Interviewer: We start with an antibody Fv against a NirD/YgiW/YdeI family stress tolerance protein from Campylobacter concisus.

The target sequence is MSVKEALKLNDDAKVMLEGKIKSHIKSDKYEFVDKNGDVIVVEIDNNKWGNVTANEDTLLRIRGEVDKELTKTKIDVDNIEVVK

The starting design is VH: QVQLPESGPRLVKPSETLSLTCSVSGESIINSYGYLTWIRQHPGKGLEWIGNILYFGQADYSPSLKTRLTISIDTSKNQFYLRLNSATAADTAVYYCARNAPVDLRGLTRIVGLDVWGQGTTVTVSS VL: DIVMTQSPLSLPVTPGEPASISCRSSQSLLDSSGDTYLDWYLQKPGQSPQLLIYLGSNRFSGVPDRFSGSGSGTYFTLKISRVEAEDVGVYYCMQDYSDSDTFGQGTKVEIK

Backbone model:
Amino acid sequence: MSVKEALKLNDDAKVMLEGKIKSHIKSDKYEFVDKNGDVIVVEIDNNKWGNVTANEDTLLRIRGEVDKELTKTKIDVDNIEVVK
Amino acid sequence: QVQLPESGPRLVKPSETLSLTCSVSGESIINSYGYLTWIRQHPGKGLEWIGNILYFGQADYSPSLKTRLTISIDTSKNQFYLRLNSATAADTAVYYCARNAPVDLRGLTRIVGLDVWGQGTTVTVSS
Amino acid sequence: DIVMTQSPLSLPVTPGEPASISCRSSQSLLDSSGDTYLDWYLQKPGQSPQLLIYLGSNRFSGVPDRFSGSGSGTYFTLKISRVEAEDVGVYYCMQDYSDSDTFGQGTKVEIK
């Protein structure tokens, strides 16, 4: 699904997104951009990376849950893989 | 060169809204990284973080100001804004806007400290 | 909020001598990846603040190598190996660990 679609979902909704990491914001928080150029914050704990390493050009598939707090929406990532 | 001039009324009456604009020049906000940040400095005092906003619209606020504070962004004007409602004399300060430095770290752009600051604008809240 | 406490608050210096400023946080600024979320800034008289050190110990571009940052967890130090007259001003530590950043109170460095 797209980032725009994910932003409309309720808290705890399961999502799968494809896109790229634009930046490492801090800690486990990253700026994630889909093919449409829409942006969302994703949280990827260190143990969720597995063997994946990424640069700004790496196309990733992420699976996780929507996390909503007041006006802020992010994705808590459970799984991440490189898309060929 | 990226520059962040602050602008807005320099005198605000008590109970009115303190409104400031940070105009970003030298780059587009949508090509920015990390946070756009408001900081203030009371006369003779230290720096106080007010809040920030990710360029795609998510903001965080200082807990002491949160109930009166709104930070917003207009990417079409390449500007972001501070609104502080119900101003008091305690809000008299120099106000800065700032942005995070992007650095290349471990193959990704990493957001680090505040490398570009505006020149600051003095706002006085007085009758 | 994470409270940041600087020491000393006033530091008179003689040019050519070393200087040291400490900063203590009310909780650890170390993440699980080993990154330390502590920055140092200098505000020279009449100027906007400038970034000196990021992520605990990294000198920002253009900052002289006489400045160094160290520390981890809750205790941090900025050192100036040989103070120069241009180093006067107020030094601030800032934590960027939480969503609500905080500055220390500042350390005023001045020529005695």
């Amino acid at each position: 699904m797209s980032v725009k679609e994910a932003l409309k979902l309720n808290d705890d909704a399961k999502v799968m997104l494809e896109g790229k990491i634009k930046s490492h914001i801090k800690s486990d928080k990253y700026e994630f951009v889909d093919k449409n150029g829409d942006v969302i914050v994703v949280e990827i704990d260190n143990n969720k990376w597995g063997n994946v390493t990424a640069n700004e050009d790496t196309l990733l598939r992420i699976r996780g849950e929507v996390d909503k707090e007041l006006t802020k929406t992010k994705i808590d990532v459970d799984n991440i893989e490189v898309v060929k | 060169q990226v520059q962040l001039p602050e602008s807005g009324p320099r005198l605000v009456k008590p109970s009115e809204t303190l409104s400031l604009t940070c105009s970003v020049s030298g780059e587009s906000i949508i090509n920015s990284y990390g946070y756009l940040t408001w900081i203030r400095q009371h006369p003779g005092k230290g720096l106080e973080w007010i809040g920030n906003i990710l360029y795609f619209g998510q903001a965080d606020y200082s807990p002491s100001l949160k109930t009166r504070l709104t930070i917003s962004i207009d990417t079409s004007k390449n500007q972001f804004y501070l609104r502080l409602n119900s101003a008091t004399a305690a809000d008299t300060a120099v106000y800065y806007c700032a942005r995070n430095a992007p650095v290349d770290l471990r193959g990704l752009t990493r957001i680090v400290g505040l490398d570009v600051w505006g020149q600051g604008t003095t706002v006085t809240v007085s009758s | 909020d994470i409270v940041m406490t600087q020491s000393p608050l006033s530091l008179p210096v003689t040019p050519g001598e070393p200087a040291s400023i400490s900063c203590r946080s009310s909780q650890s600024l170390l993440d699980s990846s080993g990154d330390t979320y502590l920055d140092w800034y200098l505000q020279k008289p009449g100027q906007s603040p400038q970034l000196l050190i990021y992520l605990g110990s990294n000198r920002f571009s253009g900052v002289p190598d006489r400045f160094s940052g160290s520390g981890s967890g809750t205790y941090f130090t900025l050192k100036i190996s040989r103070v120069e007259a241009e180093d006067v001003g107020v030094y601030y530590c800032m934590q960027d660990y939480s969503d609500s950043d905080t500055f220390g109170q500042g350390t005023k460095v001045e020529i005695k």

How does it sit?

Designer: Every structure and effect on binding here is computed, not measured. Numbering runs sequentially along each chain, heavy (HC) and light (LC). HC T109 and I111 in CDR-H3 pair backbone to backbone with target H24, while HC L108 rests against target I21, Y30, A54 and N55. CDR-H1 meets target K22, S23 and I25, and CDR-H2 reaches E31, V39, V41 and K72. LC CDR-L1 touches target K26, S27 and N46, and aspartates in CDR-L3 pair with K26 and K72.

Interviewer: What does LC S98D do in CDR-L3?

Designer: It is predicted to be neutral. This position hydrogen-bonds to target K26 through its backbone, which aspartate does just as serine does. The added charge finds no salt bridge, and the starting design remains the parent.

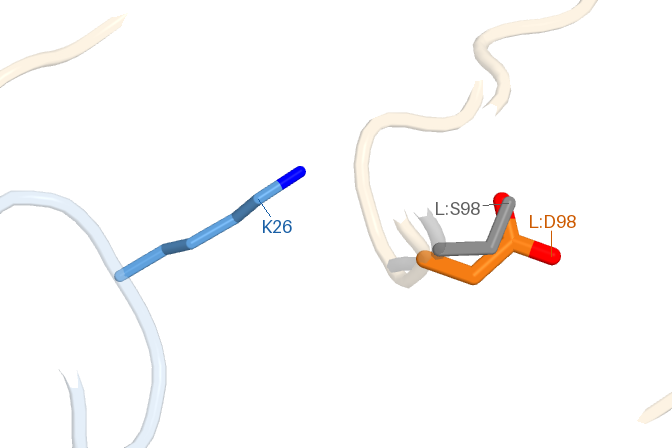
LC S98D near target K26, with the old side chain in gray, the new one in orange and target residues in blue. Here and below, any dashes link polar atoms that lie close in one sampled model; only those that persist from model to model count as bonds in the text.

Interviewer: And HC T109I, in CDR-H3?

Designer: The variant is about as likely to bind, by the model, and is not kept. Isoleucine, branched like threonine, preserves the packing against target S23 and the backbone bond to H24. HC G107 gains a backbone bond to target E56, while HC Y33 and L108 lose some packing.

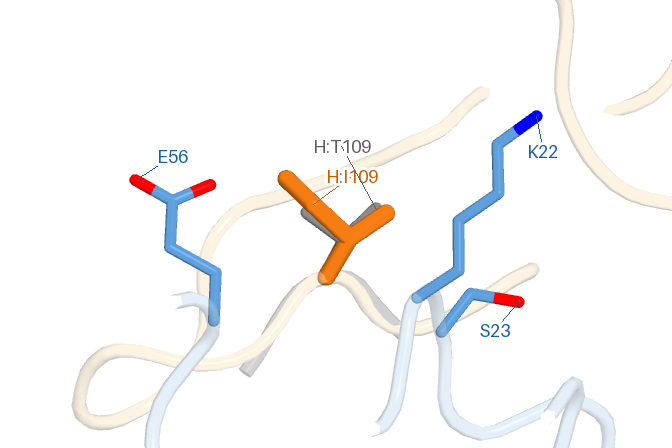
HC T109I with target K22, S23 and E56.

Interviewer: What about HC G107K with HC T109S?

Designer: That pair is predicted to be deleterious and is dropped. Lysine, like the glycine, only grazes target A54 to E56. Serine keeps the backbone bond to target H24, but both it and HC I111 lose their packing against S23. The missing methyl group may matter, or the loop may need glycine's flexibility; the two cannot be separated here.

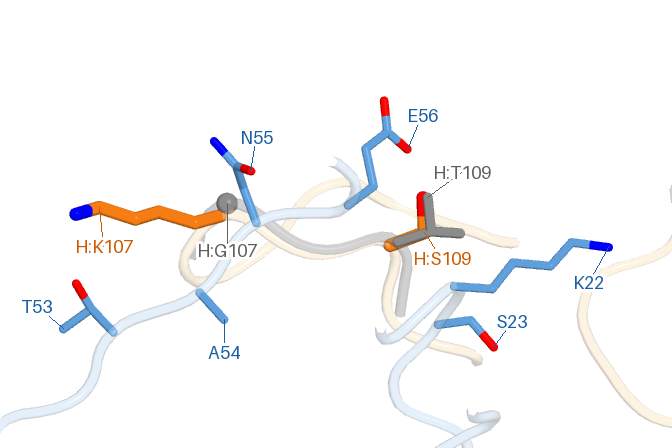
HC G107K and T109S with target K22, S23 and T53 to E56.

Interviewer: In CDR-H2, how do HC Y55L and F56Y fare together?

Designer: The prediction is neutral, so the parent stands. Leucine gives up the tyrosine's hydrogen bonds to target K22 and E31, and the new tyrosine at 56 keeps V39 but leaves E31 and V41. The contacts don't explain why these losses cost so little.

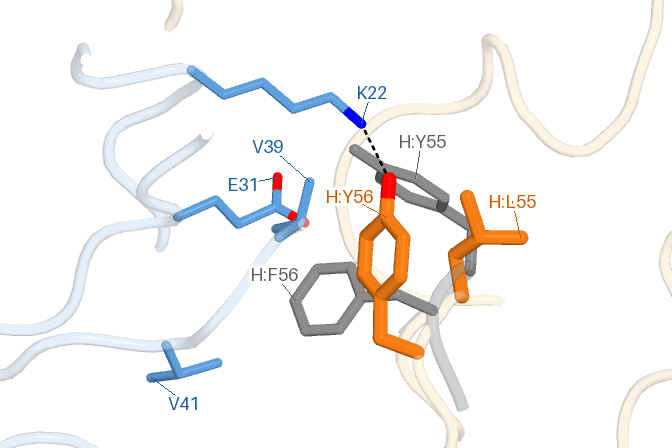
HC Y55L and F56Y with target K22, E31, V39 and V41.

Interviewer: What happens with LC S33K in CDR-L1?

Designer: This variant is more likely to bind, by the model, and becomes the parent. Serine offers a hydrogen bond to target N46. Lysine keeps that, lies against target H24, S27 and D28, and forms a salt bridge with D28. Its length and positive tip appear to suit this acidic loop.

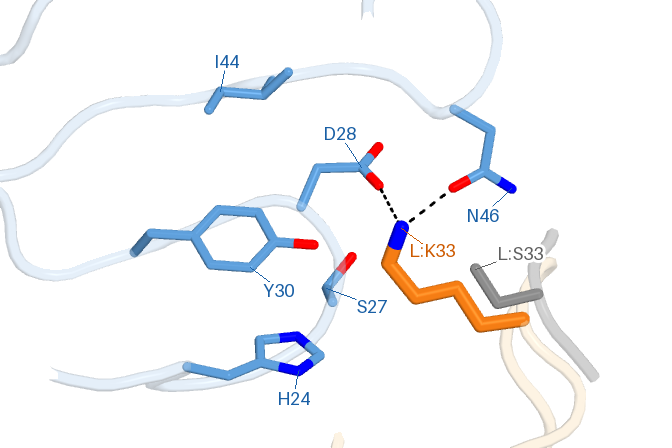
LC S33K with target H24, S27, D28 and N46.

Interviewer: Then HC D104R in CDR-H3, with LC Y37E in CDR-L1?

Designer: Together they are predicted to be beneficial, and both join the parent. HC D104 sits near target E56, negative against negative, and arginine turns that into a salt bridge. LC E37 keeps the tyrosine's contacts with target K26 and the S27 backbone. HC R110 gains hydrogen bonds to target H24 and I25, although LC K33 loses its bridge to D28. Relieving the repulsion is a plausible cause, but neither mutation is tested alone.

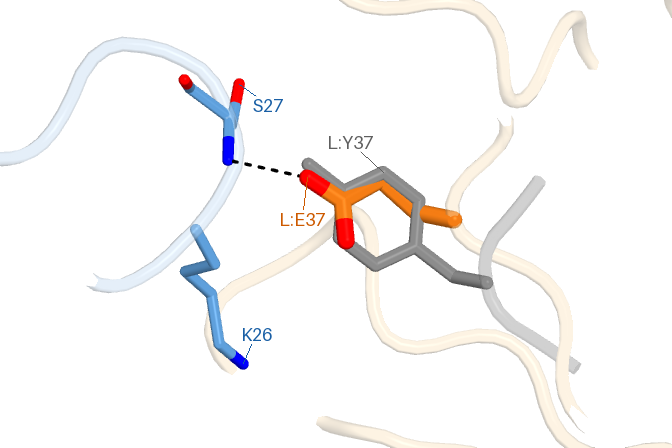
LC Y37E with target K26 and S27.

Interviewer: How about HC I30E in CDR-H1 and HC A59D in CDR-H2?

Designer: They are predicted to be neutral and are left out. Position 30 only skims target K22 with either side chain, so the opposite charge goes unused. HC D59 adds a hydrogen bond to target T71 and LC K33 regains its bridge to D28, while HC R110 loses its bond to H24.

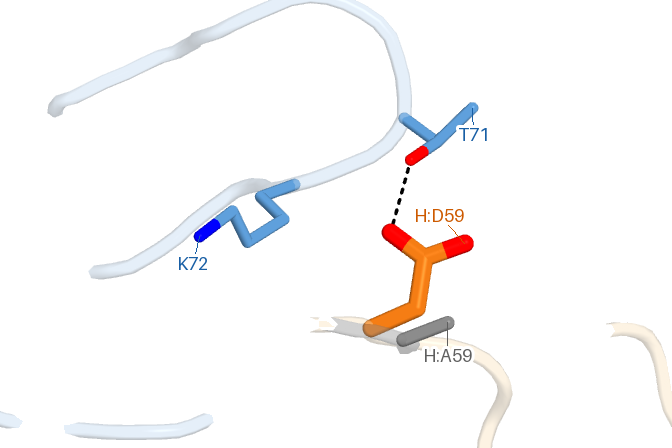
HC A59D with target T71 and K72.

Interviewer: What does HC L108H do in CDR-H3?

Designer: By the model, it leaves the design less likely to bind, so leucine stays. In the parent, leucine nestles against target I21, N55 and E56. Histidine makes only glancing contact with H24 and E56, and neighboring HC T109 loses its backbone bond to E56. A flat, polar ring seems a poor substitute for a branched hydrophobic side chain here.

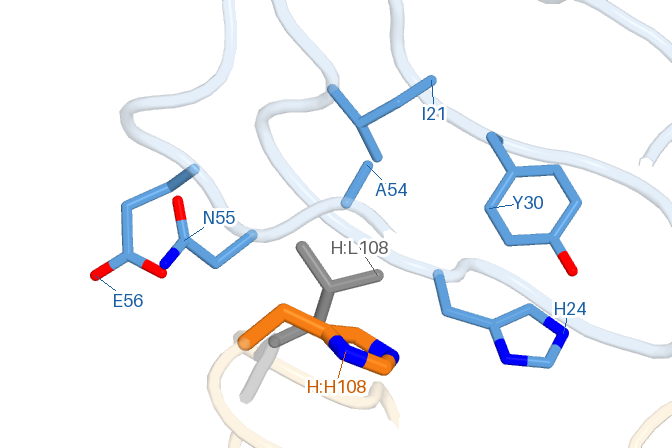
HC L108H with target I21, H24, Y30 and A54 to E56.

Interviewer: What about HC Y55E with HC Q58S, in CDR-H2?

Designer: The combination is predicted to be beneficial and gives a new parent. Glutamate replaces the tyrosine's hydrogen bonds with a salt bridge to target K22, despite lying near the like-charged E31. Serine still touches target K72 but drops the glutamine's bond to the T73 backbone. Meanwhile, HC A59 forms backbone hydrogen bonds with target T71, and HC Y61 settles against that residue too. A smaller side chain at 58 may let this stretch draw closer, though the credit belongs to the pair.

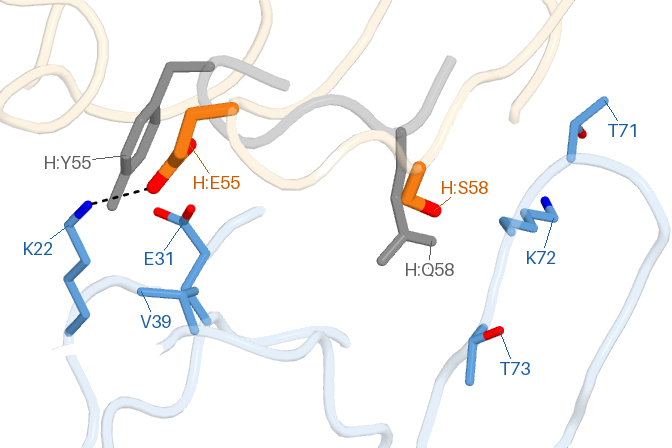
HC Y55E and Q58S with target K22, E31 and T71 to T73.

Interviewer: And HC S58R combined with LC S98D?

Designer: The variant is no more or less likely to bind, by the model, and the parent is unchanged. Arginine reaches target V41 and the T73 backbone, but puts a positive charge near K29 and K72, and the contacts of HC A59 and Y61 with T71 disappear. Gains and losses may cancel. LC D98 again simply keeps the backbone bond to target K26.

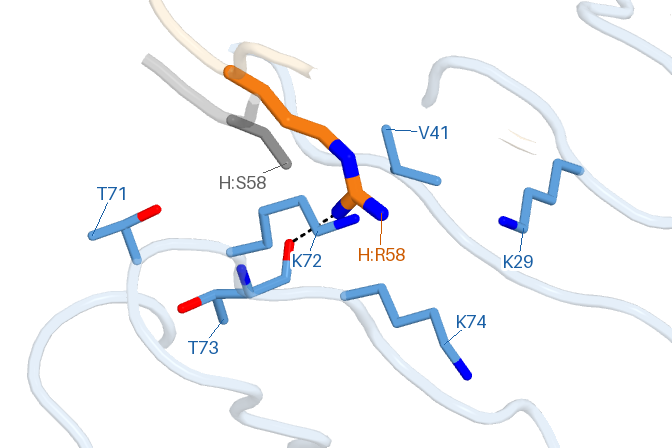
HC S58R with target K29, V41 and T71 to K74.

Interviewer: How does HC R110F fare in CDR-H3?

Designer: Phenylalanine is predicted to be deleterious, so arginine is retained. Arginine lies along target H24 and K26 and hydrogen-bonds to the I25 backbone. The ring keeps only the H24 contact, and LC K33 loses touch with target H24 and S27. A new salt bridge from LC D101 to target K26 apparently cannot replace the arginine's reach and hydrogen bonding.

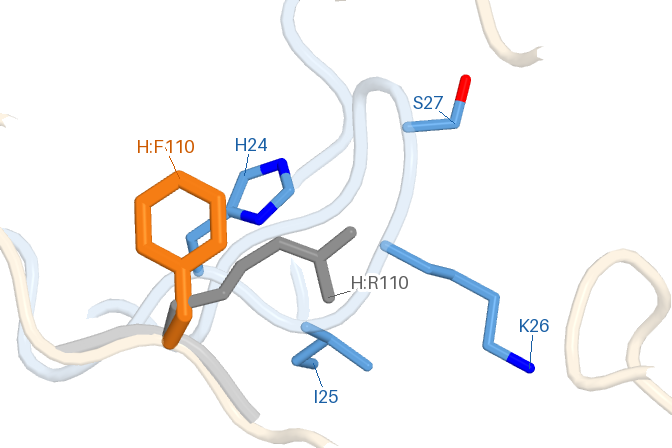
HC R110F with target H24 to S27.

Interviewer: What about HC S32A in CDR-H1 with HC F56L?

Designer: Their predicted effect is neutral, and neither is adopted. Alanine preserves the bond to target K22, which comes from the backbone. Leucine trades the phenylalanine's target V39, I40 and V41 for K4, L7 and D38, and HC E55 loses its bridge to K22. That bridge therefore seems dispensable, at least in this variant.

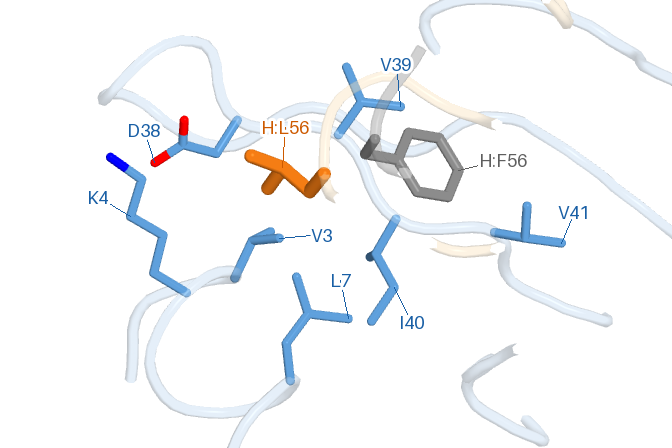
HC F56L with target K4, L7 and D38 to V41.

Interviewer: And HC L108D with HC I111T, both in CDR-H3?

Designer: This design is far less likely to bind, by the model, and is discarded. Aspartate loses the leucine's packing against target I21, Y30, N55 and E56, and brings a negative charge toward an acidic residue. Threonine keeps the H24 backbone bond and the I25 contact but loses S23. Making both hydrophobic positions polar probably undermines the loop's hold, though their shares are unknown.

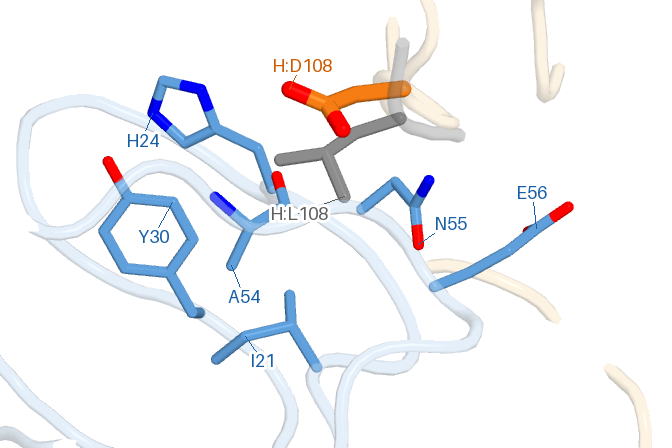
HC L108D with target I21, H24, Y30 and A54 to E56.

Interviewer: What if HC A59S accompanies HC L108H?

Designer: The result is predicted to be deleterious, and the parent stays. Serine preserves the backbone bonds to target T71. Histidine again gives up the leucine's packing, only brushing target A54 and N55, and CDR-L1 loses bonds to N46 and S27. Since L108H is unfavorable alone, it is the likelier cause.

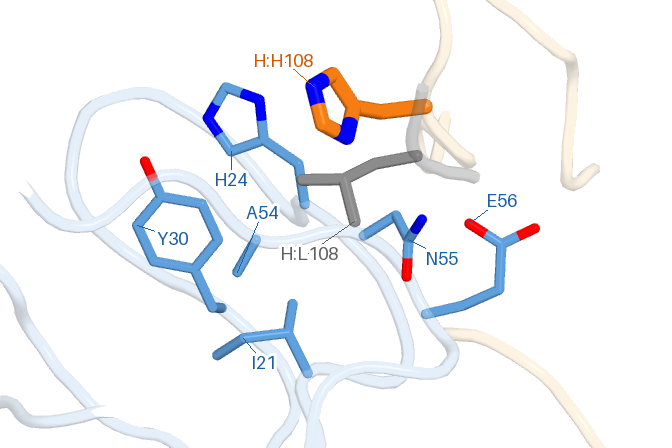
HC L108H with target I21, H24, Y30 and A54 to E56.

Interviewer: How do HC F56M and, in CDR-H3, HC R106Y turn out?

Designer: They come out neutral in the prediction and are not carried forward. Methionine touches only target I40, where phenylalanine spans V39 to V41. HC R106 hardly meets target H24, and tyrosine makes no lasting contact, so there seems little to lose at that position.

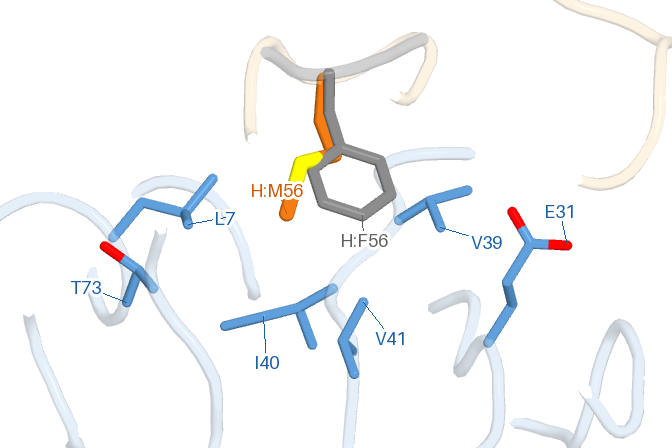
HC F56M with target L7, E31, V39 to V41 and T73.

Interviewer: Which design is best overall?

Designer: The parent carrying LC S33K and Y37E with HC Y55E, Q58S and D104R. By the model, it is far more likely to bind than the start, and its interface is confidently predicted.

Its sequence is VH: QVQLPESGPRLVKPSETLSLTCSVSGESIINSYGYLTWIRQHPGKGLEWIGNILEFGSADYSPSLKTRLTISIDTSKNQFYLRLNSATAADTAVYYCARNAPVRLRGLTRIVGLDVWGQGTTVTVSS VL: DIVMTQSPLSLPVTPGEPASISCRSSQSLLDSKGDTELDWYLQKPGQSPQLLIYLGSNRFSGVPDRFSGSGSGTYFTLKISRVEAEDVGVYYCMQDYSDSDTFGQGTKVEIK

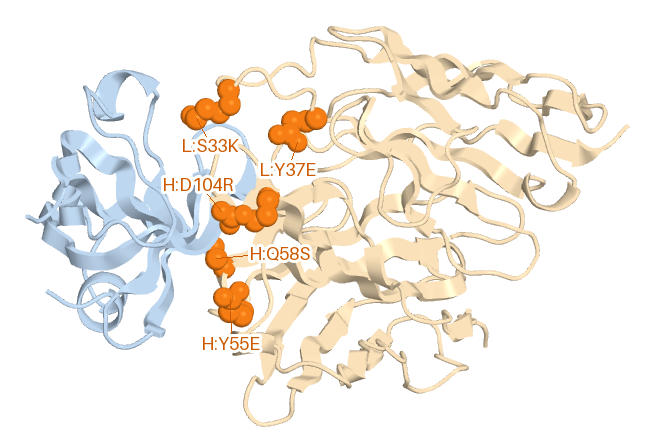
The final complex, with the target in pale blue, the binder in pale orange and side chains that differ from the start as orange spheres.

Interviewer: So what does this target want from a binder?

Designer: The predictions favor a CDR-H3 that pairs its backbone with target H24 and packs closely on either side. That means leucine at HC 108 against target I21 and Y30, a branched residue at HC 109, arginine at HC 110 reaching the I25 backbone, and probably isoleucine at HC 111.

Around that core, they favor complementary charges: lysine at LC 33 near target D28 and N46, and aspartates at HC 60, LC 96 and LC 99 facing the target's lysines. Arginine at HC 104 opposite target E56, glutamate at HC 55 by K22, serine at HC 58 and glutamate at LC 37 are also favored, though only as parts of pairs. HC 56 tolerates several bulky side chains, and changes at HC 32 and LC 98, which bond through the backbone, make little difference.

The predictions argue against histidine or aspartate at HC 108, phenylalanine at HC 110, and combining lysine at HC 107 with serine at HC 109.